# Shaping a minibinder against a Blautia abasic site processing protein

The target is an abasic site processing protein from Blautia.

Target sequence: MCSRYYIDPGMTEDISRVVQNIDGRIWLAQGDTRPTDVAPVIGQSEHGLELGICRWGYPLSKSKGLVINARVETVLDKPSFQNGILYHRLLIPAGGFYEWNSLKEKSIFTRLDSSVLYMAGFCDWFDNSKMPVLLQA

Starting binder sequence: NEKKIKELEKLVEKLEKTVEKFKKSKSYKDKKKILNISYKIQEIISKKFGGDYKVPFGEIEDDAELISLVYDLADYALELLEKEKQ

Predicted starting complex, target first:
Amino acid sequence: MCSRYYIDPGMTEDISRVVQNIDGRIWLAQGDTRPTDVAPVIGQSEHGLELGICRWGYPLSKSKGLVINARVETVLDKPSFQNGILYHRLLIPAGGFYEWNSLKEKSIFTRLDSSVLYMAGFCDWFDNSKMPVLLQA
Amino acid sequence: NEKKIKELEKLVEKLEKTVEKFKKSKSYKDKKKILNISYKIQEIISKKFGGDYKVPFGEIEDDAELISLVYDLADYALELLEKEKQ
Repeated sequence: MCSRYYIDPGMTEDISRVVQNIDGRIWLAQGDTRPTDVAPVIGQSEHGLELGICRWGYPLSKSKGLVINARVETVLDKPSFQNGILYHRLLIPAGGFYEWNSLKEKSIFTRLDSSVLYMAGFCDWFDNSKMPVLLQA
Repeated sequence: NEKKIKELEKLVEKLEKTVEKFKKSKSYKDKKKILNISYKIQEIISKKFGGDYKVPFGEIEDDAELISLVYDLADYALELLEKEKQ
């Protein structure tokens, strides 16, 4: 389960080949991305793929924190996820992501050619100002 | 400031030890202790360093996923502690 990924300057060229325009403010978030951070996402529009920004995590419970991941096997069975997975799917660009194993060993996962890793996700709107992003397993 | 830093150090140590106990026991009691410590660490990080760093550890049913997220939290807390000592 991913809870941290990173963004680096080298991603700009790869992303520019996929999307129509790049908002320069998005690259101010270079470095590690953690839950609650604002980060770049790629969504579908009438004119093709567009780069935008979202804050990571669905605020489904104010006392229990955010939902940051959803399992592909069960996502359609959860009412809170259905609108996002059906109608608001995203690609989340990353240089790589981190995971720890049960031996407390940190691994970094990247593409072999160092190209952008596009993770699957979806979003929805909460309080008209949020666009949470969930990464699918 | 110094008091919160020492509290965070103690909580990270306690968290890591409790994770080791949980890996052996697989008990719900140890899992609840991990969750409680994790929420205390998140609260200190939010108040001391800003932001709303929140992860729903209590909604994670897979033990391997929980352990991975807990180690990530501990790594982040240690990173912040390192910056405060410089």

Every structure and effect described here comes from a computed prediction of the interface, not from measurement.

## The third helix and the loop before it

What does Y76I, in the binder's third helix, do to the starting design? It is predicted to diminish binding greatly. Binder Tyr76 only grazes target Arg34, yet with isoleucine there the binder finds no reliable placement. A flat ring may suit the arginine's flat charged group better than a short, branched chain, though so light a contact hardly explains so large a loss.

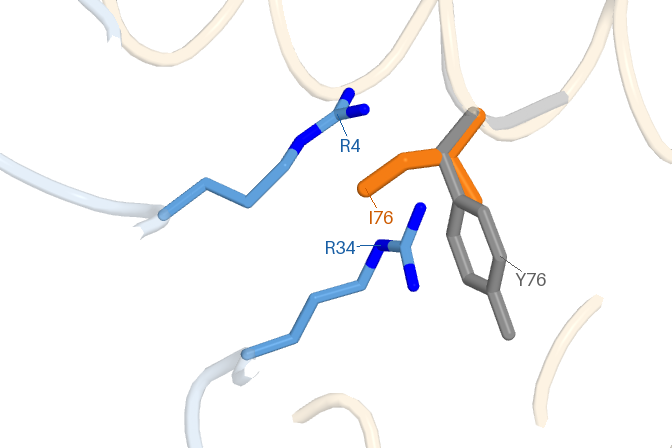
Y76I laid onto the earlier pose near target Arg4 and Arg34, with the old side chain gray, the new one orange and target residues blue. Throughout, dashed lines are the polar contacts of just the one model drawn; a bond that most other predictions lack is treated as absent in the text.

How does a candidate fare with K54R/V55I/E79D, spanning the loop and third helix? It ranks lower than the start. Binder Lys54 lies lightly against target Pro35 and Thr36, whereas Arg54 rests on target Lys64 and Gly65 and forms a backbone hydrogen bond with Leu66. Binder Ile55 sits more firmly on target Pro35 than valine does, and neither acid at position 79 holds a steady contact. These added contacts do not explain the decline.

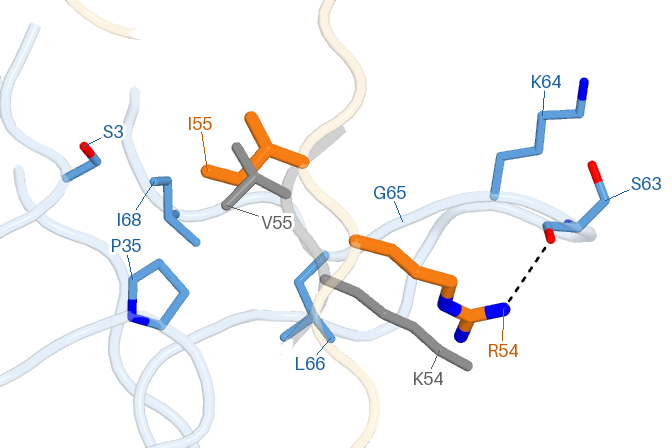
K54R/V55I with target Pro35, Lys64, Gly65 and Leu66.

What follows from P56L/E59M/D72Y? Predicted binding is much weaker, and no dependable pose emerges. In the start, binder loop residues Pro56 and Glu59 merely brush target Leu66 and Lys64, respectively, while helix residue Asp72 lies against target Trp100 and forms a salt bridge with Arg4. Trading that small acid for a bulky ring is a plausible cause, but the substitutions cannot be separated.

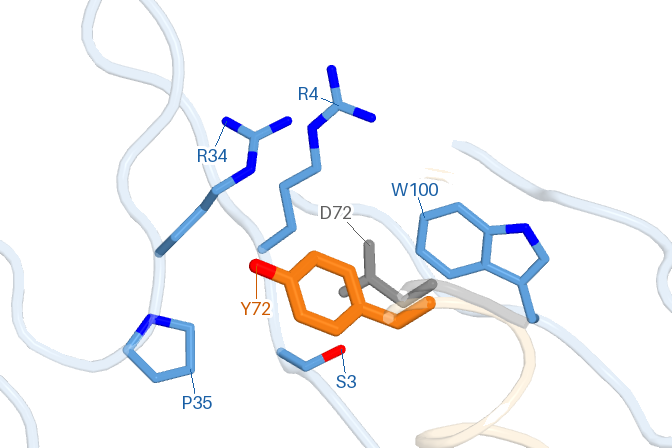
D72Y with target Ser3, Arg4, Arg34 and Trp100.

What if L69A trims a side chain in the third helix? The substitution is predicted to destabilize the complex. Binder Leu69 fits against target Ser3 and Ile68, while alanine scarcely reaches Ser3. Binder Ser68 also moves its hydrogen bond from the backbone of target Trp100 to that of Met1, and binder Asp72 gains a salt bridge with target Arg34. In this setting, the lost nonpolar packing seems to outweigh the gains.

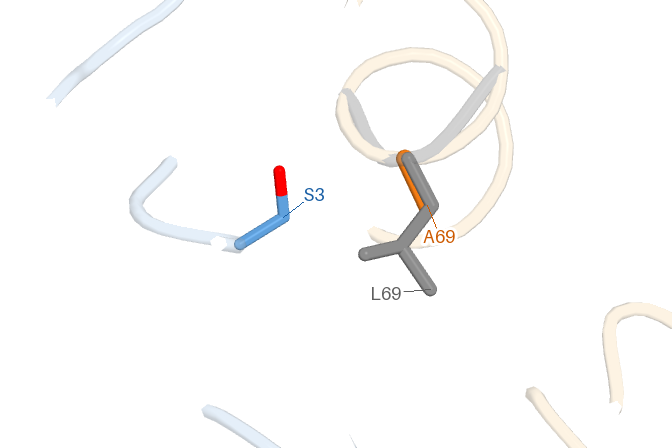
L69A beside target Ser3, with the old binder laid onto the new pose.

How does the loop respond to V55Y? Predicted binding is about the same, so the start remains the running best. Binder Val55 skims target Pro35, and tyrosine instead skims Lys64, Gly65 and Leu66. Neighboring binder residues pick up contacts with target Thr36 and Ile68, but the ring itself apparently finds no snug site.

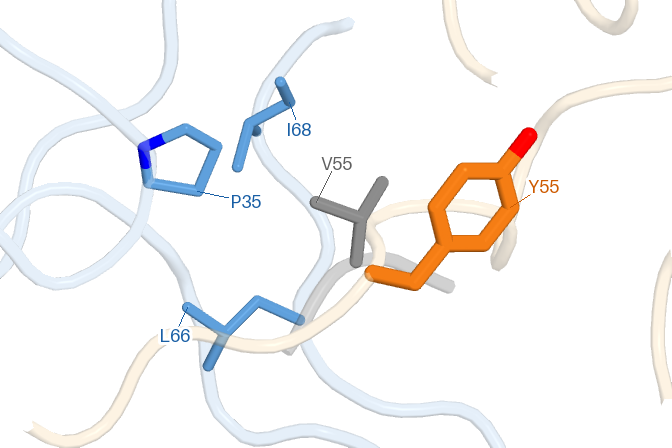
V55Y with target Pro35, Leu66 and Ile68.

Where does K54G/E59D/Y71L rank? Far lower, with no convincing placement on the target. Binder Lys54 and Glu59 make only glancing contacts in the start, but helix residue Tyr71 lies against target Trp100 and Lys104. Leucine may cover that surface less well, and glycine may loosen the loop, though neither effect is isolated.

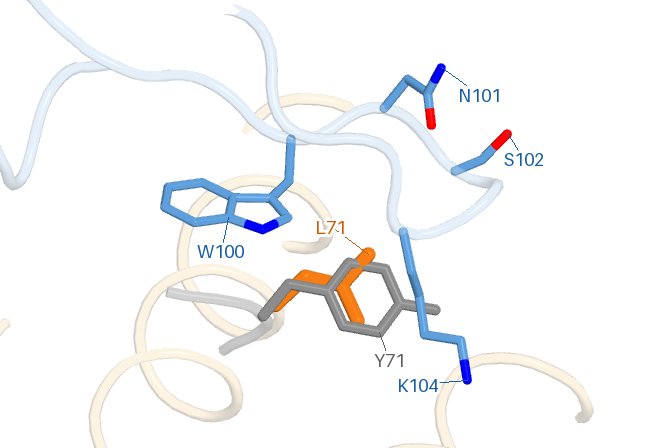
Y71L with target Trp100, Ser102 and Lys104.

What comes of D62E/E65R/D72Q, in the loop and third helix? The candidate is predicted to destabilize the complex severely, and its pose is uncertain. In the start, binder Asp62 has no lasting contact, Glu65 rests on target Met1, and binder Asp72 pairs with target Arg4. Removing two negative charges and adding a positive one probably suits this arginine-bearing surface poorly.

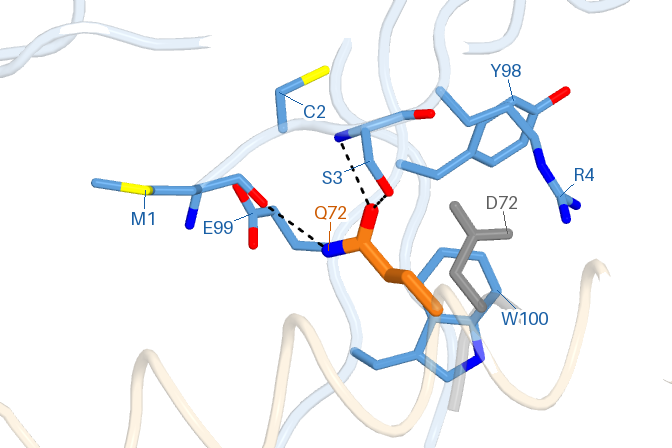
D72Q with target Met1, Ser3, Arg4 and Trp100.

What does K54H do by itself in the loop? It is predicted to diminish binding. Binder Lys54 lightly meets target Pro35 and Thr36; with histidine the pose shifts, leaving faint contacts with target Pro35 and the stretch from Lys64 to Leu66. Histidine is shorter, stiffer and mostly uncharged, but the contacts do not reveal which difference matters.

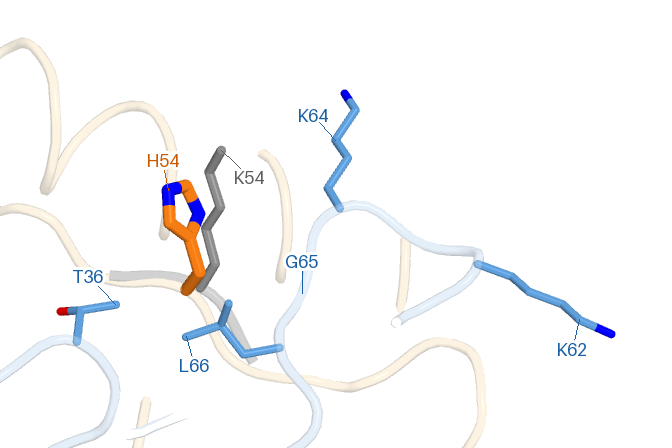
K54H with target Thr36, Lys64, Gly65 and Leu66.

What happens when E65D shortens an acid early in the third helix? Predicted binding is stronger, and this candidate becomes the running best. Where binder Glu65 leans on target Met1, aspartate settles against target Ile68 and Asn69 and hydrogen-bonds to the latter. Binder Asp72 gains a salt bridge with target Arg34, while binder Ser68 loses its bond to the backbone of target Trp100. The shorter chain may hold the same charge in a more useful place.

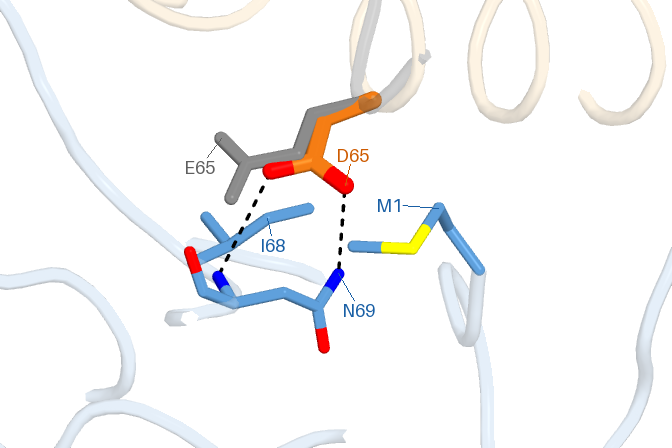
E65D with target Met1, Ile68 and Asn69, the old binder laid onto the new pose.

With Asp65 carried forward, what does P56A do in the loop? It is predicted to boost binding and joins the running best. Binder Pro56 rests on target Thr36. With alanine the pose shifts, and the residue lies along target Gly65 and Leu66, hydrogen-bonding backbone to backbone with Leu66. Proline has no amide hydrogen to donate and restricts backbone shape, so alanine plausibly makes this pairing easier.

Binder Lys54 now also bonds to the backbone of target Leu66, while binder Glu59 and Glu61 let go of it. Binder Tyr39 and Tyr53 come to rest on target Lys64 and Pro35, respectively.

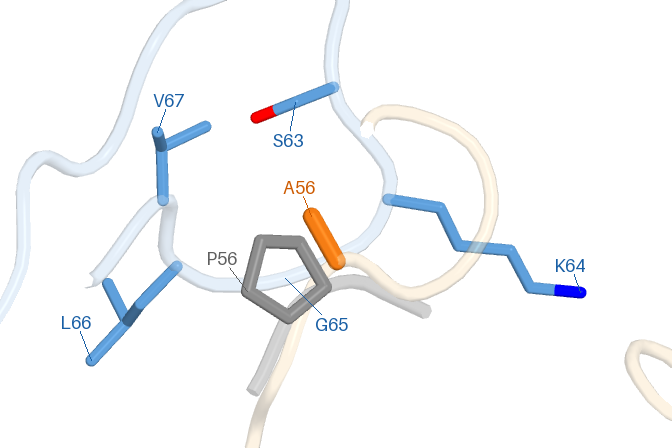
P56A with target Ser63 through Val67, the old binder laid onto the new pose.

## The helix face opposite target Met1, Arg4 and Trp100

How does I67L/S68Y/E79R compare with this running best? It ranks far lower. At binder position 67, a faint contact with target Ser102 disappears. Binder Ser68 hydrogen-bonds to the backbones of target Met1 and Trp100, whereas tyrosine only presses against those residues. Binder Glu79, though close to target Asp32, forms salt bridges with target Arg4 and Arg34, and arginine puts a like charge beside both. Lost hydrogen bonds and repulsion could each contribute.

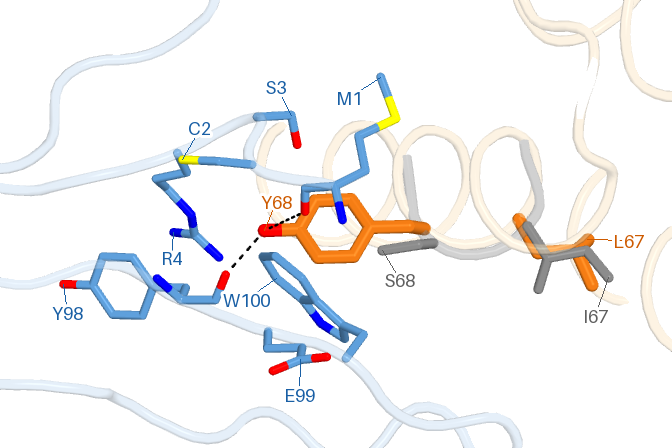
I67L/S68Y with target Met1, Ser3, Arg4 and Trp100.

What does removing a hydroxyl with Y71F do? Predicted binding is essentially unchanged, and the running best keeps tyrosine. Either ring lies against target Trp100, Ser102 and Lys104, and binder Lys23 adds some packing against target Ser102. The ring therefore appears to do the work here, with little help from the hydroxyl.

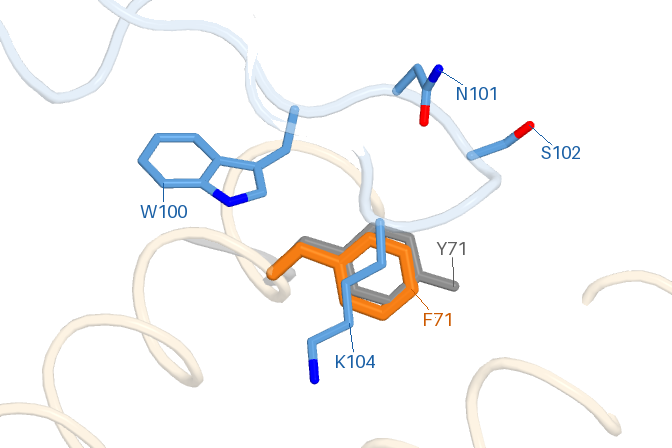
Y71F with target Trp100, Ser102 and Lys104.

What is the effect of E61Y/L69A/D72S? The combination is predicted to stabilize the complex, and all three substitutions enter the running best. In the binder's loop, Tyr61 only grazes target Lys78, giving up the glutamate's salt bridge. Binder Ala69 keeps leucine's contact with target Met1 but not Ser3. Binder Ser72 loses the aspartate's salt bridge and packing with target Arg4, yet retains the backbone hydrogen bond to it, the hydrogen bond to target Ser3 and the contact with Trp100.

Binder Ile60 also gains a contact with target Met1. Smaller side chains may let the helix seat more comfortably, but no single substitution can take the credit. L69A alone ranks lower in the starting design, so its effect may depend on its surroundings or be outweighed here.

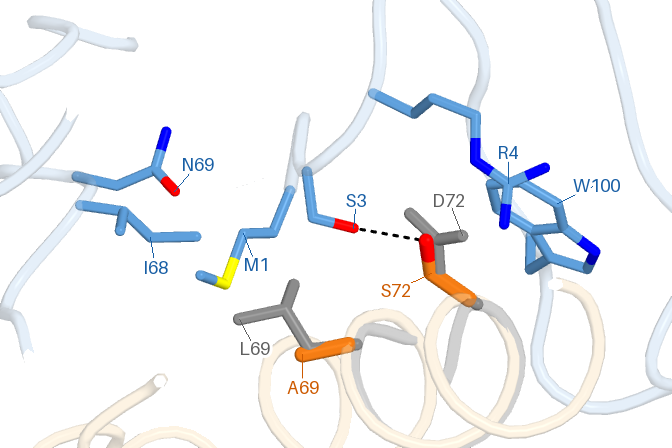
L69A/D72S with target Met1, Ser3, Arg4 and Trp100.

## The loop along target Thr36 and Leu66, and the adjoining helix

How does the loop take K54F? Predicted binding is much weaker. Like binder Lys54, phenylalanine pairs its backbone with target Leu66, and it adds packing against target Lys64 and Gly65. Elsewhere, binder Asp62 gains a salt bridge with target Arg71, while binder Asp75 loses one with target Lys106. This exchange does not account for the size of the drop.

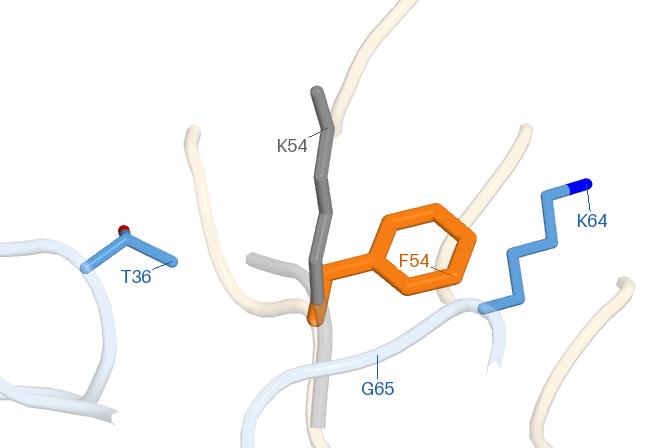
K54F with target Thr36, Lys64 and Gly65.

And D52L, nearby in the loop? It is predicted to diminish binding sharply. Binder Asp52 makes a backbone hydrogen bond to target Thr36 and a salt bridge with Arg55. Leucine keeps the hydrogen bond and leans on Thr36, but cannot pair with the arginine. The pose shifts, and binder Tyr39, Ala56 and Glu59 lose packing against target Lys64, Leu66 and Val67, respectively. The salt bridge likely helps position the whole loop.

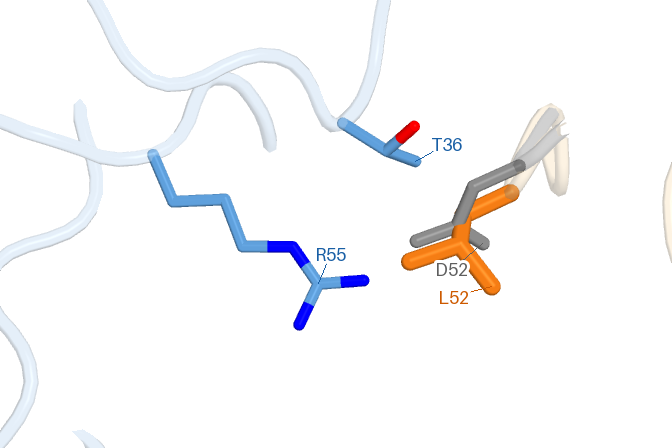
D52L with target Thr36 and Arg55.

What does A69W bring to the third helix? The candidate ranks far lower. Tryptophan, like alanine, touches target Met1, but binder Asp52 loses its salt bridge with target Arg55, and binder Tyr39 and Ala56 lose packing against target Lys64 and Leu66. A site that accommodates leucine or alanine may be unable to take so large a ring without disturbing the loop.

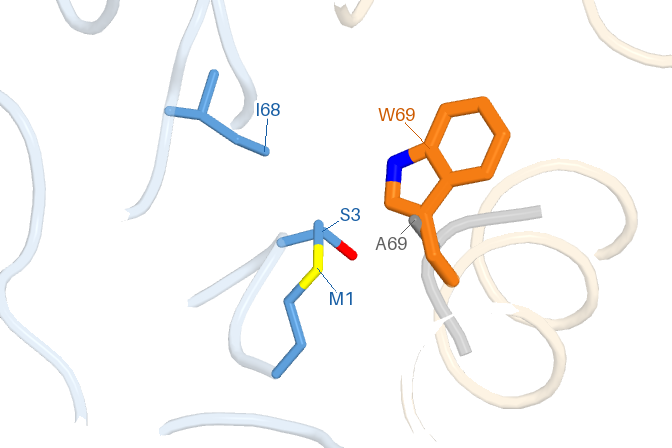
A69W with target Met1, Ser3 and Ile68.

What about K23E/K54F/S72K, which also involves the first helix? It is predicted to destabilize the complex greatly, leaving no trustworthy pose. In the running best, binder Lys23 and Lys54 bond to the backbones of target Ser102 and Leu66, and binder Ser72 nestles among target Ser3, Arg4 and Trp100. K54F is already costly alone, and a long, positive lysine beside target Arg4 may add to the harm.

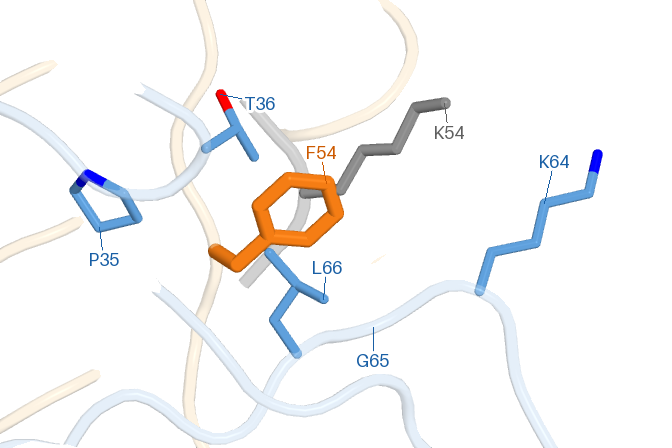
K54F with target Pro35, Thr36, Gly65 and Leu66.

How does a branched side chain fare in the loop, with K54I? Predicted binding is weaker. Binder Ile54 preserves lysine's backbone bond with target Leu66 and adds packing against Thr36 and Leu66, so the contacts offer no clear reason. Lysine's particular mix of flexibility, shape and charge may suit this loop better.

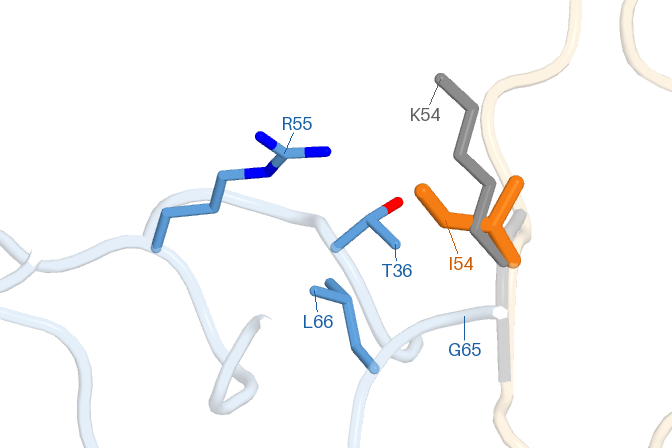
K54I with target Thr36, Arg55, Gly65 and Leu66.

What does S72V do in the third helix? It ranks lower, so serine stays. Valine lies against target Ser3 and Trp100 but lacks serine's hydrogen bonds to Ser3 and Arg4. Binder Ser68 also loses its bond to the backbone of target Met1, and binder Asp75 its salt bridge with target Lys106. The site seems to prefer a compact polar group, which both serine and aspartate supply.

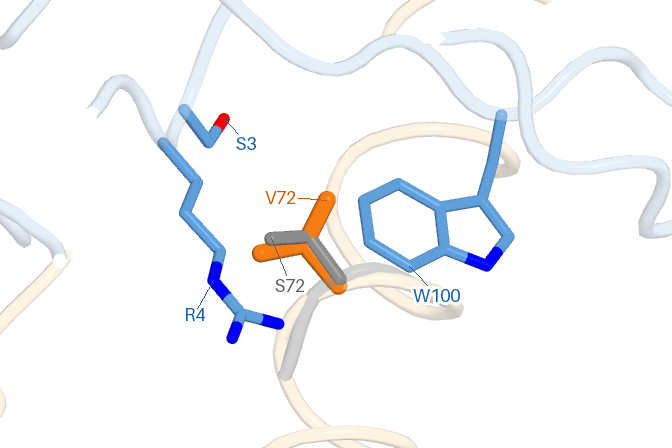
S72V with target Ser3, Arg4 and Trp100.

## The whole interface

The best design overall carries P56A/E61Y/E65D/L69A/D72S. It ranks far higher than the start, and its interface is predicted with confidence.

Final binder sequence: NEKKIKELEKLVEKLEKTVEKFKKSKSYKDKKKILNISYKIQEIISKKFGGDYKVAFGEIYDDADLISAVYSLADYALELLEKEKQ

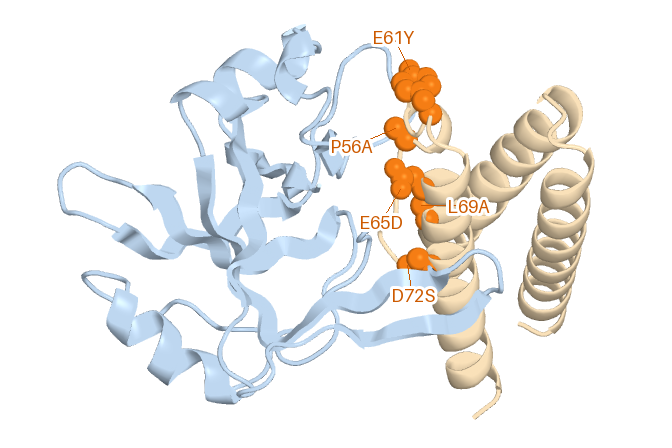
The final complex, with the target pale blue, the binder pale orange and the side chains that differ from the start as orange spheres.

What does this target want from a binder? The predictions favor a loop whose backbone pairs with target Leu66, with lysine at binder position 54 and alanine rather than proline at 56. They also favor an acid at binder position 52 to meet target Arg55. Binder Tyr53 and Val55 cover target Pro35 alongside.

On the third helix, the predictions favor short side chains near the target's amino terminus: Asp65, Ser68, Ala69 and Ser72, the last two as part of a combination. The serines supply hydrogen bonds, and Asp65 ends up paired with target Arg71. An aromatic ring, tyrosine or phenylalanine, suits binder position 71 against target Trp100 and Lys104, and tyrosine is preferred to isoleucine at binder position 76 beside target Arg34. Binder Asp75 pairs with target Arg4 and Lys106, and binder Glu79 with target Arg34. From the first helix, Glu16 and Lys23 reach target Lys104 and Ser102.

The predictions disfavor leucine at binder position 52, histidine, isoleucine or phenylalanine at 54, tryptophan at 69 and valine at 72. Less certainly, since the evidence comes from combined substitutions, they disfavor bulky rings at 68 and 72 and new positive charges facing the target's arginines. Extra packing is a poor guide here, as several candidates that add it still rank lower.